# Mutating a nanobody against a cyanobacterial UPF0033 protein

The target was a UPF0033 domain-containing protein from Cyanobacteriota, and the sequence used may represent a single domain. The site was an acidic surface with hydrophobic patches, where a helix lies beside a β-strand.

Target sequence: MSDSPLSEHNYNNNQPFIADAHLDLRGTPCPINFVRTKLKLEQMPPNSLLEVWLDPGEPVEQVPDSLVMEGYQLESIEERQEFFSLLIRRPTSLSIMER

Starting nanobody: QVQLVESGGGLVQAGGSLRLSCAASGRTSSIVLMGWYRQAPGKQRELVAAILLASITDYGDFVKGRFTISRGNAKNTVYLQMNSLSVEDTAVYYCAAAGRFELGPGGYFGTPFDYWGQGTQVTVSS

Predicted complex (target, then binder):
């Protein structure tokens, strides 16, 4: 059961924190979890928001750092019971992200 | 749940350097954000520096490259290296931590911190 504080309602044009997709990467090691996150974000429209679930330890310590270094916007991190929920936005202003 | 203990404060001459340390204990595995605040007499508390996870950092504008926040080898310790100190840096410095992060209007500075230390005095003499 997901935690409700990040359960955001879909509206046509007023959803700055709508998760447009979800990717469960628990059990997925680095760097595969990072690569899968990037590939998913590249399949989504600019300014889209992706929710990613990551294990504690290396995944939550490394994946957000790597994404920020590549220009993605980290919107939030929240600890759930035994994993972390990450909200990552595909920016509209980076030329490589628009492609 | 989480306790924060600052150390390293003291008296230093203008132009000098000081390194503050903050050790977290208790349920530290949930901490994702740590930072330093300061408060001078008669002034509002202001954020000095913050570090998210291992290496994502941000600084108050007044820092101007003089201070560096970092994590220790054990991820439950954070340091503030303060160089080129002036009398205007005289304040009580507080360590703070949070088990969550949300990007706000002030970027990483906008996240509310849940845990606070008791503070350590830094006094810069002219």
């Amino acid at each position: 059961m997901s935690d409700s504080p990040l359960s955001e309602h879909n509206y046509n044009n007023n959803q700055p924190f709508i998760a447009d997709a979800h990717l469960d990467l628990r059990g997925t090691p680095c760097p595969i979890n990072f690569v899968r996150t990037k590939l998913k974000l590249e399949q989504m429209p600019p300014n889209s928001l992706l929710e990613v679930w990551l294990d504690p330890g290396e995944p939550v310590e490394q994946v957000p750092d790597s994404l920020v270094m590549e220009g993605y916007q980290l919107e939030s991190i929240e600890e759930r019971q035994e994993f972390f929920s990450l909200l990552i936005r595909r920016p509209t202003s980076l030329s490589i992200m628009e492609r | 749940q989480v306790q924060l203990v600052e150390s390293g404060g003291g008296l230093v001459q203008a132009g000098g350097s000081l390194r503050l340390s903050c050790a977290a204990s208790g349920r530290t595995s949930s901490i994702v954000l740590m930072g330093w605040y300061r408060q001078a007499p008669g002034k509002q508390r202001e954020l000095v520096a913050a570090i998210l996870l291992a290496s994502i950092t941000d600084y108050g504008d007044f820092v101007k490259g003089r201070f560096t926040i970092s994590r220790g080898n054990a991820k439950n310790t954070v340091y503030l290296q303060m160089n080129s100190l002036s009398v205007e840096d005289t304040a009580v410095y507080y360590c703070a931590a949070a088990g969550r992060f949300e990007l706000g209007p002030g970027g990483y500075f906008g996240t509310p911190f849940d845990y606070w230390g008791q503070g350590t005095q830094v006094t810069v003499s002219s």

All structures and binding outcomes here came from computation, not experiment. Residues are numbered sequentially along each chain, without an antibody numbering scheme.

Initially, the binder's CDR2 met target Pro64, Asp65 and Val68 on the helix. CDR3 ran along the strand, forming backbone hydrogen bonds with target Glu75 and Ile77, while CDR1 reached target Glu79 and Phe84. Each trial was compared with the parent sequence, meaning the best design up to that point.

## 1. Leu52Arg and Ser55Arg

With Leu52Arg and Ser55Arg in CDR2, computed binding went down. Binder Leu52 had rested against target Leu74, and Ser55 had hydrogen-bonded to target Asp65. The variant had no reliable placement. Despite the site's acidity, long charged side chains may have fitted poorly here.

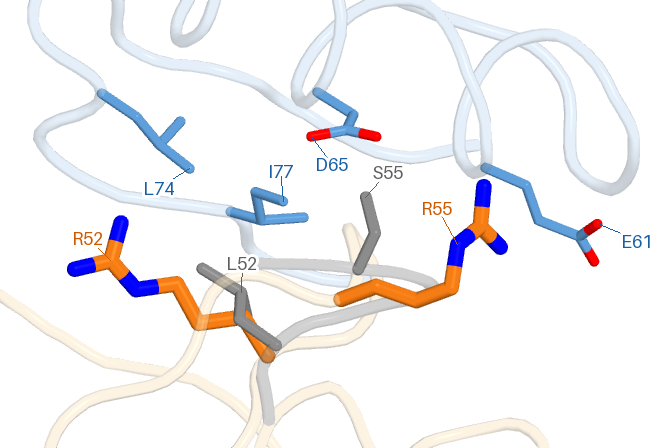
Leu52Arg and Ser55Arg, with old side chains gray, new ones orange, and target Glu61, Asp65, Leu74 and Ile77 blue. Dashes in these pictures mark polar contacts in a single prediction; the text follows the consensus of the predictions, so the two can differ.

## 2. Leu53Gly and Glu102Arg

Leu53Gly in CDR2 and Glu102Arg in CDR3 were together computed to be favorable, and both entered the parent sequence. Glycine gave up the leucine's contacts with target Pro64 and Ile77, but binder Ser55 gained a backbone hydrogen bond to target Asp65. Glu102 had only grazed target Glu75 and Ser76, whereas arginine lay against target Tyr11. A more flexible CDR2, less charge repulsion or both could explain the gain.

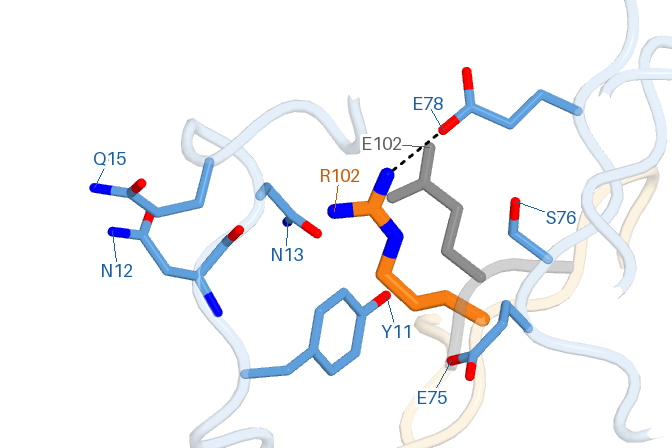
Glu102Arg near target Tyr11, Glu75, Ser76 and Glu78, with the old binder laid onto the new pose.

## 3. Ile56Val and Phe101Thr

Ile56Val in CDR2 and Phe101Thr in CDR3 made the nanobody far less likely to bind, by the model. Binder Ile56 had touched target Asp65 and Val68, and Phe101 had covered the target strand from Leu74 to Ile77. No dependable complex emerged, perhaps because both replacements offered less hydrophobic surface.

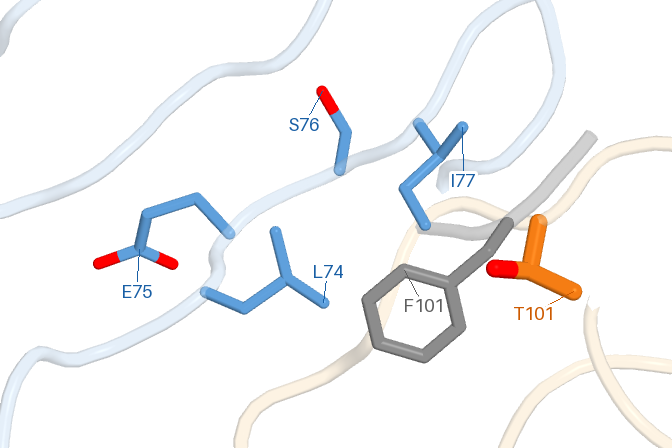
Phe101Thr beside target Leu74, Glu75, Ser76 and Ile77.

## 4. Ser30Arg and Arg102Tyr

Ser30Arg in CDR1 and Arg102Tyr in CDR3 sent computed binding up and were carried forward. Binder Ser30 had scarcely reached target Glu79 and Phe84. Arginine lay against both, formed a salt bridge with Glu79 and hydrogen-bonded to the backbone of target Arg80 and Gln81. Position 102 left target Tyr11 for Ser76 and Glu78, hydrogen-bonding to the latter. The pose shifted and binder Arg27 lost its salt bridge to Glu79, a cost the new contacts apparently outweighed.

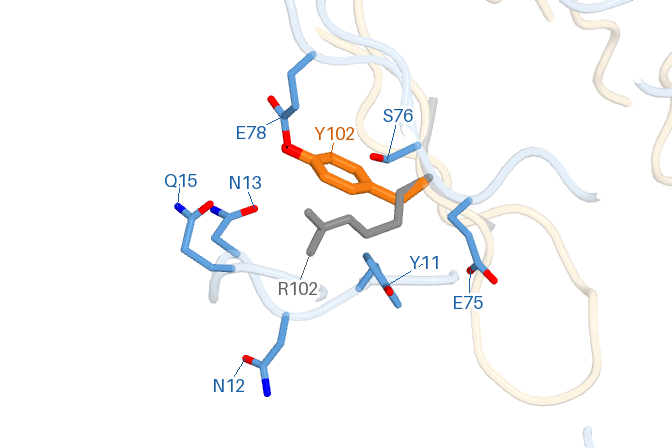
Arg102Tyr among target Tyr11, Asn12, Ser76 and Glu78.

## 5. Ser29Arg and Ser55Thr

After Ser29Arg in CDR1 and Ser55Thr in CDR2, computed binding went up, giving a new parent sequence. Binder position 29 remained peripheral, near target Pro56 and Phe84. Thr55 kept the serine's hydrogen bonds to target Asp65, while binder Ile56 lost contact with that residue. The contacts did not explain the gain, though added positive charge may have suited the acidic target.

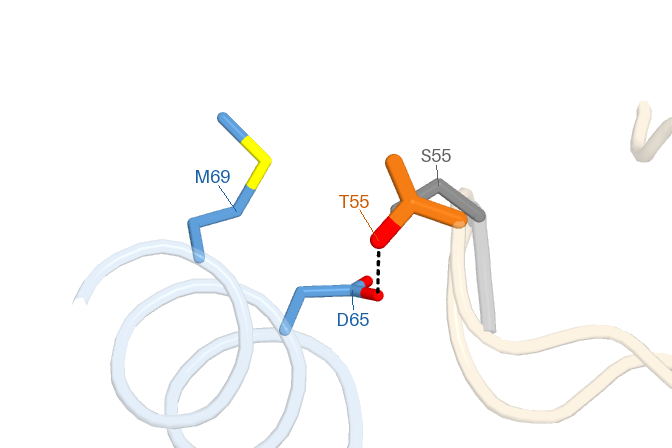
Ser55Thr beside target Asp65 and Met69.

## 6. Leu52Lys and Gly53Ser

The CDR2 pair Leu52Lys and Gly53Ser was computed to be strongly unfavorable. Binder Leu52 had sat against target Leu74 and Ile77. Lysine left Leu74, formed a salt bridge with target Asp65 and bonded to the backbone of target Val60 and Glu61. Ser53 also bonded to Asp65.

However, the pose shifted. Binder Ala54 and Thr55 lost their backbone hydrogen bonds to Asp65, and Val32 lost target Val60. The new polar contacts seemingly could not replace the original fit against the helix.

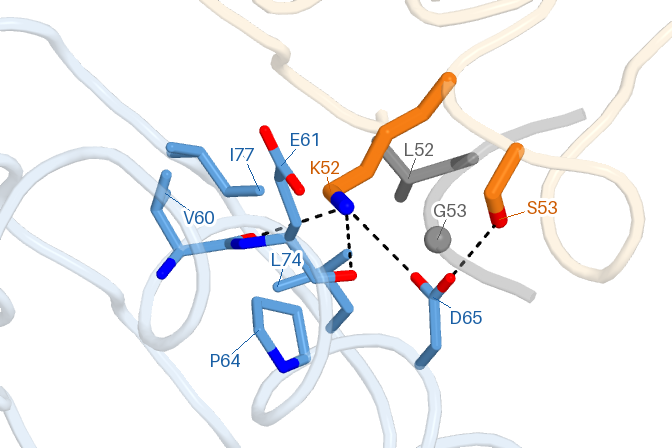
Leu52Lys and Gly53Ser with target Val60, Glu61, Pro64, Asp65, Leu74 and Ile77.

## 7. Val32Ile, Arg100His and Tyr102Arg

Val32Ile in CDR1, with Arg100His and Tyr102Arg in CDR3, left computed binding about level, so the parent sequence stayed. Binder Ile32 kept target Ile77 and Phe84 but lost Val60, and position 100 remained marginal. Arg102 exchanged the tyrosine's contacts with target Asn12, Ser76 and Glu78 for a salt bridge to Glu78. Gains and losses may have cancelled.

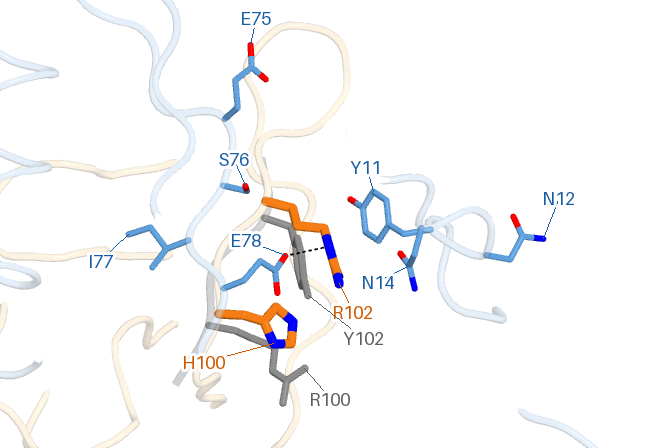
Tyr102Arg and Arg100His near target Asn12, Ser76, Ile77 and Glu78.

## 8. Thr55Leu and Phe101Asn

With Thr55Leu in CDR2 and Phe101Asn in CDR3, computed binding went down sharply. The variant could not be placed reliably. Leucine lacked the hydroxyl that had bonded to target Asp65, and asparagine put a small polar group where a ring had met target Leu74 and Ile77. Either loss could have been responsible.

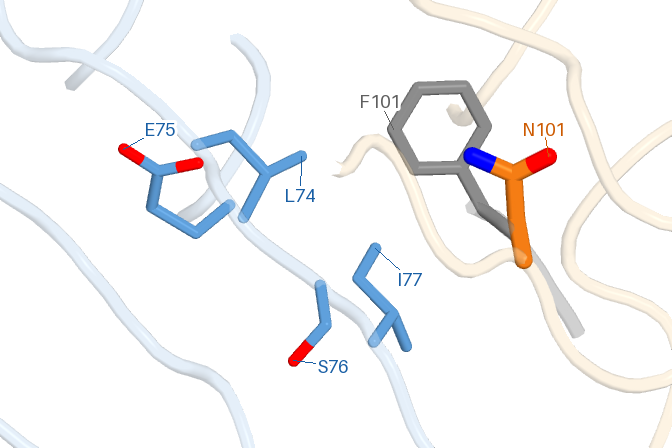
Phe101Asn along the target strand from Leu74 to Ile77.

## 9. Ile56Tyr and Phe101His

A variant carrying Ile56Tyr and Phe101His was much less likely to bind, by the model. Its position on the target was uncertain. Tyrosine may have been too bulky for the place of binder Ile56 against target Pro64 and Val68. Histidine retained a ring at 101, but was perhaps too polar for target Leu74 and Ile77.

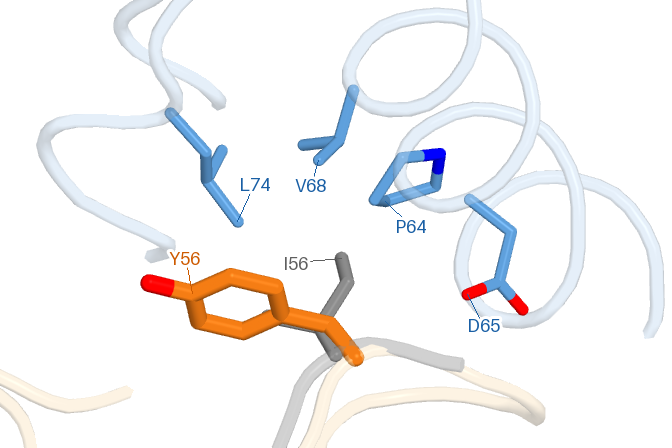
Ile56Tyr near target Pro64, Asp65, Val68 and Leu74, with the variant laid onto the earlier pose.

## 10. Gly53Asp and Ala54Tyr

Gly53Asp and Ala54Tyr, neighbours in CDR2, were computed to be highly unfavorable. Glycine had only brushed target Glu61 and Asp65, whereas aspartate pressed against both, bringing its negative charge close to Asp65. Binder Tyr54 kept the backbone hydrogen bond to Asp65. Repulsion was therefore the likelier cause, although the tyrosine's bulk was not tested separately.

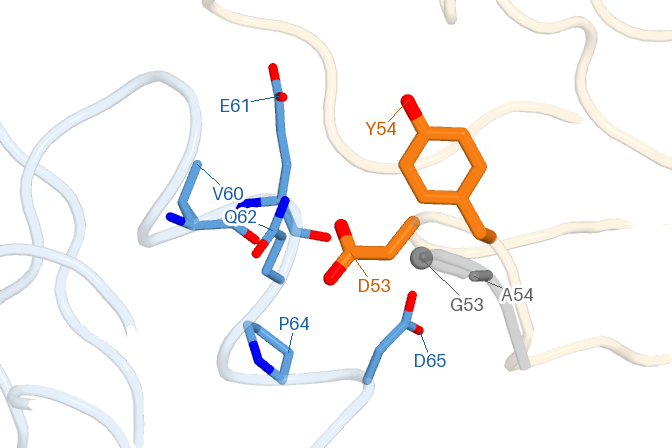
Gly53Asp and Ala54Tyr beside target Glu61, Gln62, Pro64 and Asp65.

## 11. Leu52Pro and Tyr102His

Leu52Pro in CDR2 and Tyr102His in CDR3 brought computed binding far down, leaving no trustworthy pose. Proline removed the leucine that had met target Leu74 and Ile77, and may have distorted the loop. Histidine may also have been too short to preserve the tyrosine's hydrogen bond to target Glu78.

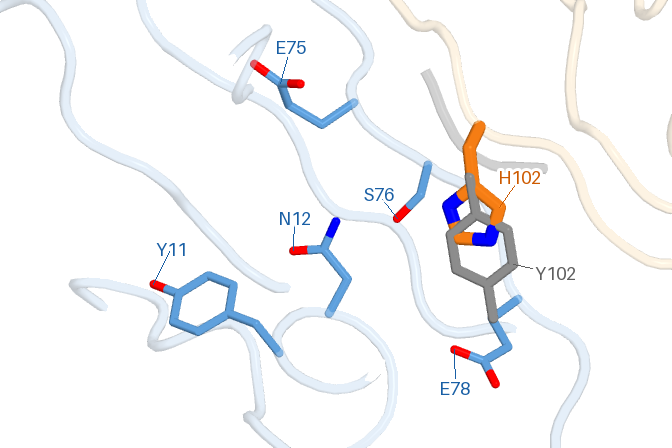
Tyr102His near target Asn12, Ser76 and Glu78.

## 12. Gly99Tyr and Leu103His

The CDR3 mutations Gly99Tyr and Leu103His made binding far less likely, by the model. Binder Gly99 had been just within reach of target Glu79 and Phe84. Leu103 had leaned on target Gln73 and Glu75 while pairing with the Glu75 backbone. Crowding at 99 or disturbed strand pairing was plausible, but there was no convincing complex to inspect.

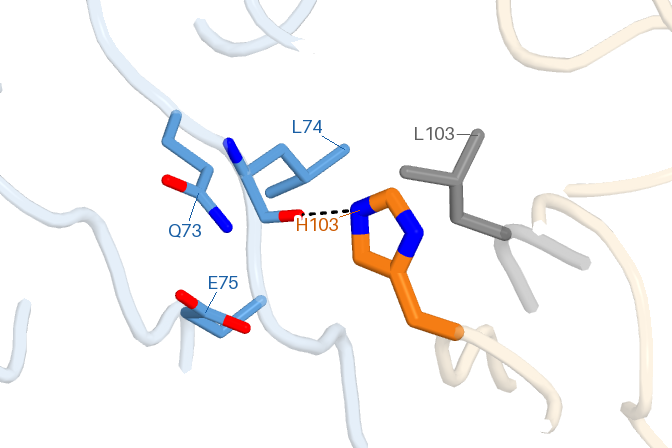
Leu103His beside target Gln73, Leu74 and Glu75.

## 13. Ile56Leu and Arg100Lys

Ile56Leu in CDR2 and Arg100Lys in CDR3 were computed to be unfavorable. Binder Leu56 retained target Val68 but lost Pro64, while Lys100, like the arginine, only skimmed target Ile77. This suggested that isoleucine's branching fitted the helix better, although the lysine could have contributed.

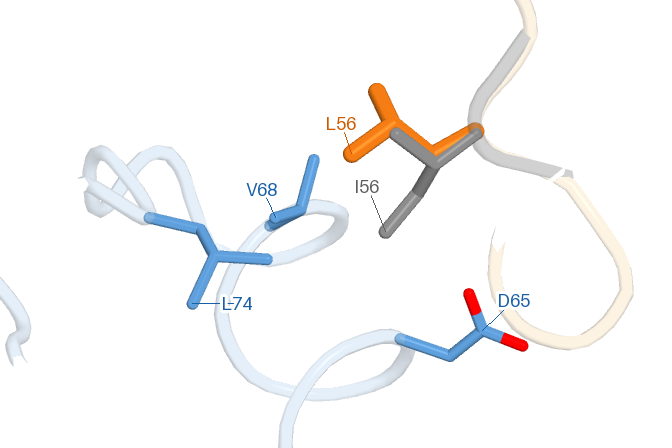
Ile56Leu near target Asp65, Val68 and Leu74, with the old binder laid onto the new pose.

## 14. Ile56Phe, Tyr102Asp and Leu103Phe

When Ile56Phe, Tyr102Asp and Leu103Phe were combined, computed binding went down steeply. No pose was well supported. Aspartate at binder position 102 may have repelled target Glu78, the tyrosine's former partner. The phenylalanines may have crowded target Pro64 and Val68 on the helix, or Gln73 and Glu75 on the strand.

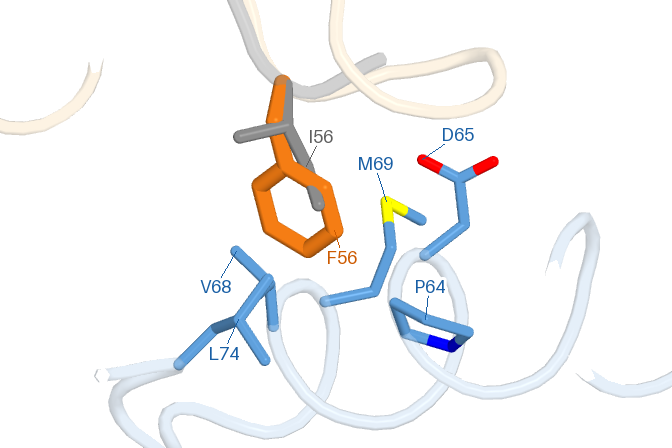
Ile56Phe near target Pro64, Val68, Met69 and Leu74, with the variant laid onto the earlier pose.

## 15. Val32Ile, Tyr102Arg and Tyr108Arg

Val32Ile, Tyr102Arg and Tyr108Arg made the nanobody more likely to bind, by the model, and all joined the parent sequence. Binder Ile32 kept the valine's contacts with target Val60, Ile77 and Phe84. Arg102 replaced the hydrogen bond to target Glu78 with a salt bridge. Position 108, in CDR3, had no lasting target contact before or after.

Trial 7 had shared the first two mutations without a gain, so the difference lay in adding Arg108, keeping Arg100 or both. Each meant more positive charge, suggesting longer-range attraction to the acidic surface.

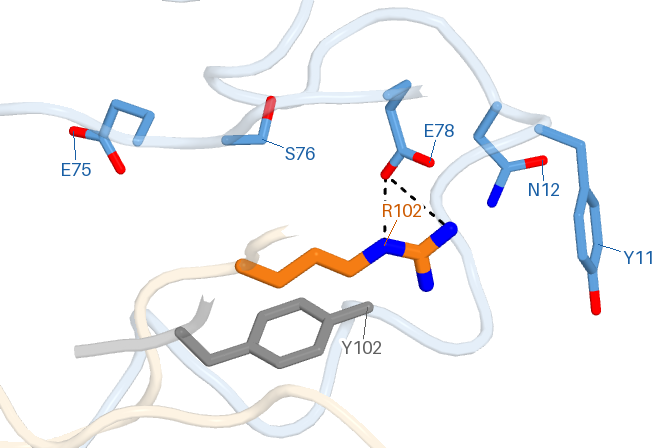
Tyr102Arg among target Asn12, Glu75, Ser76 and Glu78.

## 16. Ile32Leu and Phe101Pro

Ile32Leu in CDR1 and Phe101Pro in CDR3 were computed to be very unfavorable, and the complex was poorly defined. Proline has neither an aromatic ring nor a backbone NH, so it probably disrupted both coverage of the strand and pairing with target Ile77. Any effect of binder Leu32 on the patch around target Phe84 could not be separated.

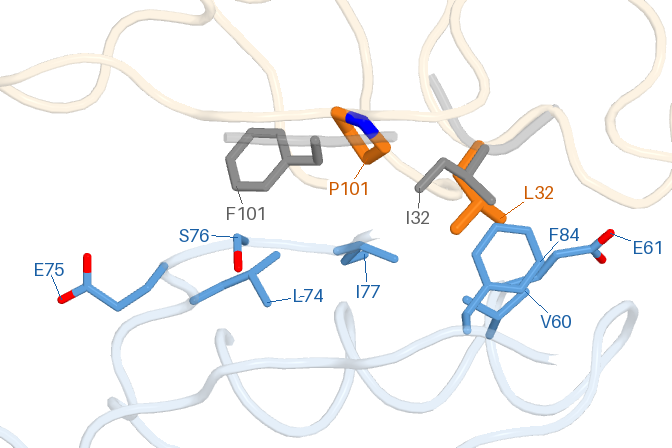
Phe101Pro and Ile32Leu near target Val60, Leu74, Ile77 and Phe84, with the variant laid onto the earlier pose.

## 17. Arg30Ser and Thr55Ser

The reversions Arg30Ser and Thr55Ser left computed binding essentially unchanged and were not kept. Binder Ser30 lost the salt bridge to target Glu79 and the bonds to the Arg80 and Gln81 backbone. Ser55 preserved the hydrogen bonds to target Asp65, and binder Ile56 regained contact there. Either this compensated, or Arg30 mattered less than its contacts implied.

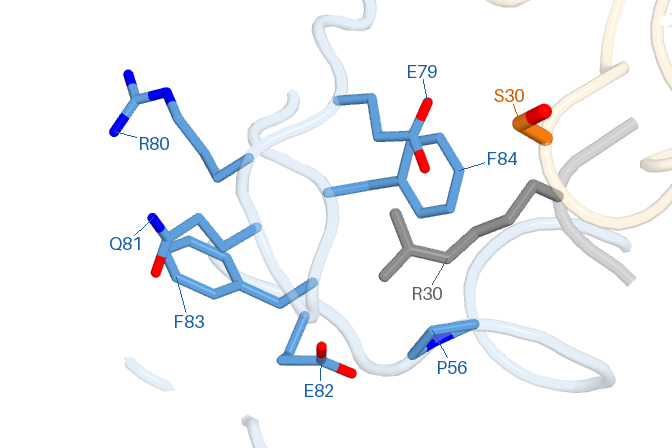
Arg30Ser beside target Pro56, Glu79, Arg80, Gln81 and Phe84.

## 18. Arg29Asp and Gly53Arg

With Arg29Asp in CDR1 and Gly53Arg in CDR2, computed binding went far down. Binder position 29 lost its faint contact with target Pro56 and Gly57. Arg53 reached target Glu61 and bonded to its backbone, but binder Thr55 lost its backbone bond to target Asp65, and Ile56 lost target Pro64. Bulk at 53 may have unseated CDR2, and the charge reversal at 29 may have added to the cost.

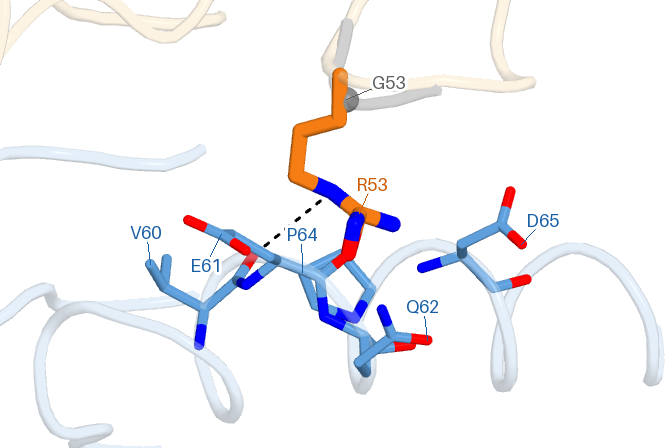
Gly53Arg near target Glu61, Pro64 and Asp65, with the old binder laid onto the new pose.

## The final design and the target's preferences

The best design came from trial 15 and carried Ser29Arg, Ser30Arg, Val32Ile, Leu53Gly, Ser55Thr, Glu102Arg and Tyr108Arg. Its computed binding was far above that of the starting nanobody, and its interface was predicted with moderate confidence.

Final sequence: QVQLVESGGGLVQAGGSLRLSCAASGRTRRIILMGWYRQAPGKQRELVAAILGATITDYGDFVKGRFTISRGNAKNTVYLQMNSLSVEDTAVYYCAAAGRFRLGPGGRFGTPFDYWGQGTQVTVSS

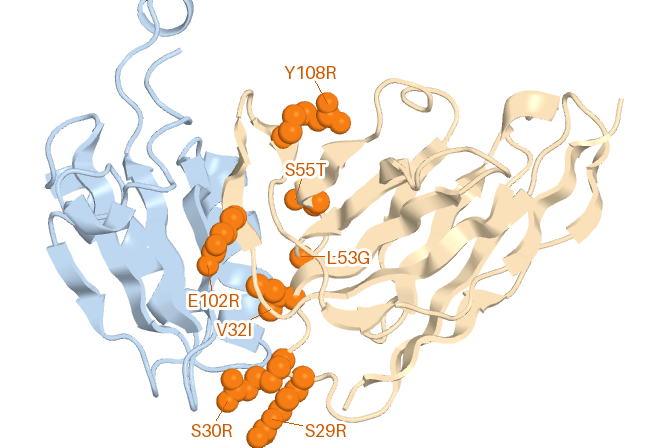
The whole final complex, with the target pale blue, the binder pale orange and side chains that differ from the start as orange spheres.

Because mutations always came in groups, preferences at single positions remained inferences. Along the target strand, the predictions favored binder Phe101 and Leu103, hydrophobic residues whose backbones paired with target Ile77 and Glu75. Every variant that replaced either fared far worse. Valine or isoleucine at binder position 32 covered target Val60, Ile77 and Phe84.

In CDR2, the predictions favored aliphatic Leu52 and Ile56, glycine at 53, and serine or threonine at 55. This arrangement let the backbone at 54 and 55, along with the hydroxyl, engage target Asp65.

Around this core they generally favored positive charge. Binder Arg30, Arg102 and framework Lys75 paired with target Glu79, Glu78 and Glu61, respectively, although serine at 30 and tyrosine at 102 were also tolerated. The predictions argued against acidic residues near the target's carboxylates, charged residues at 52, bulk at 53 or 56, proline at 52 or 101, and new contacts gained at the expense of the backbone hydrogen bonds to target Asp65.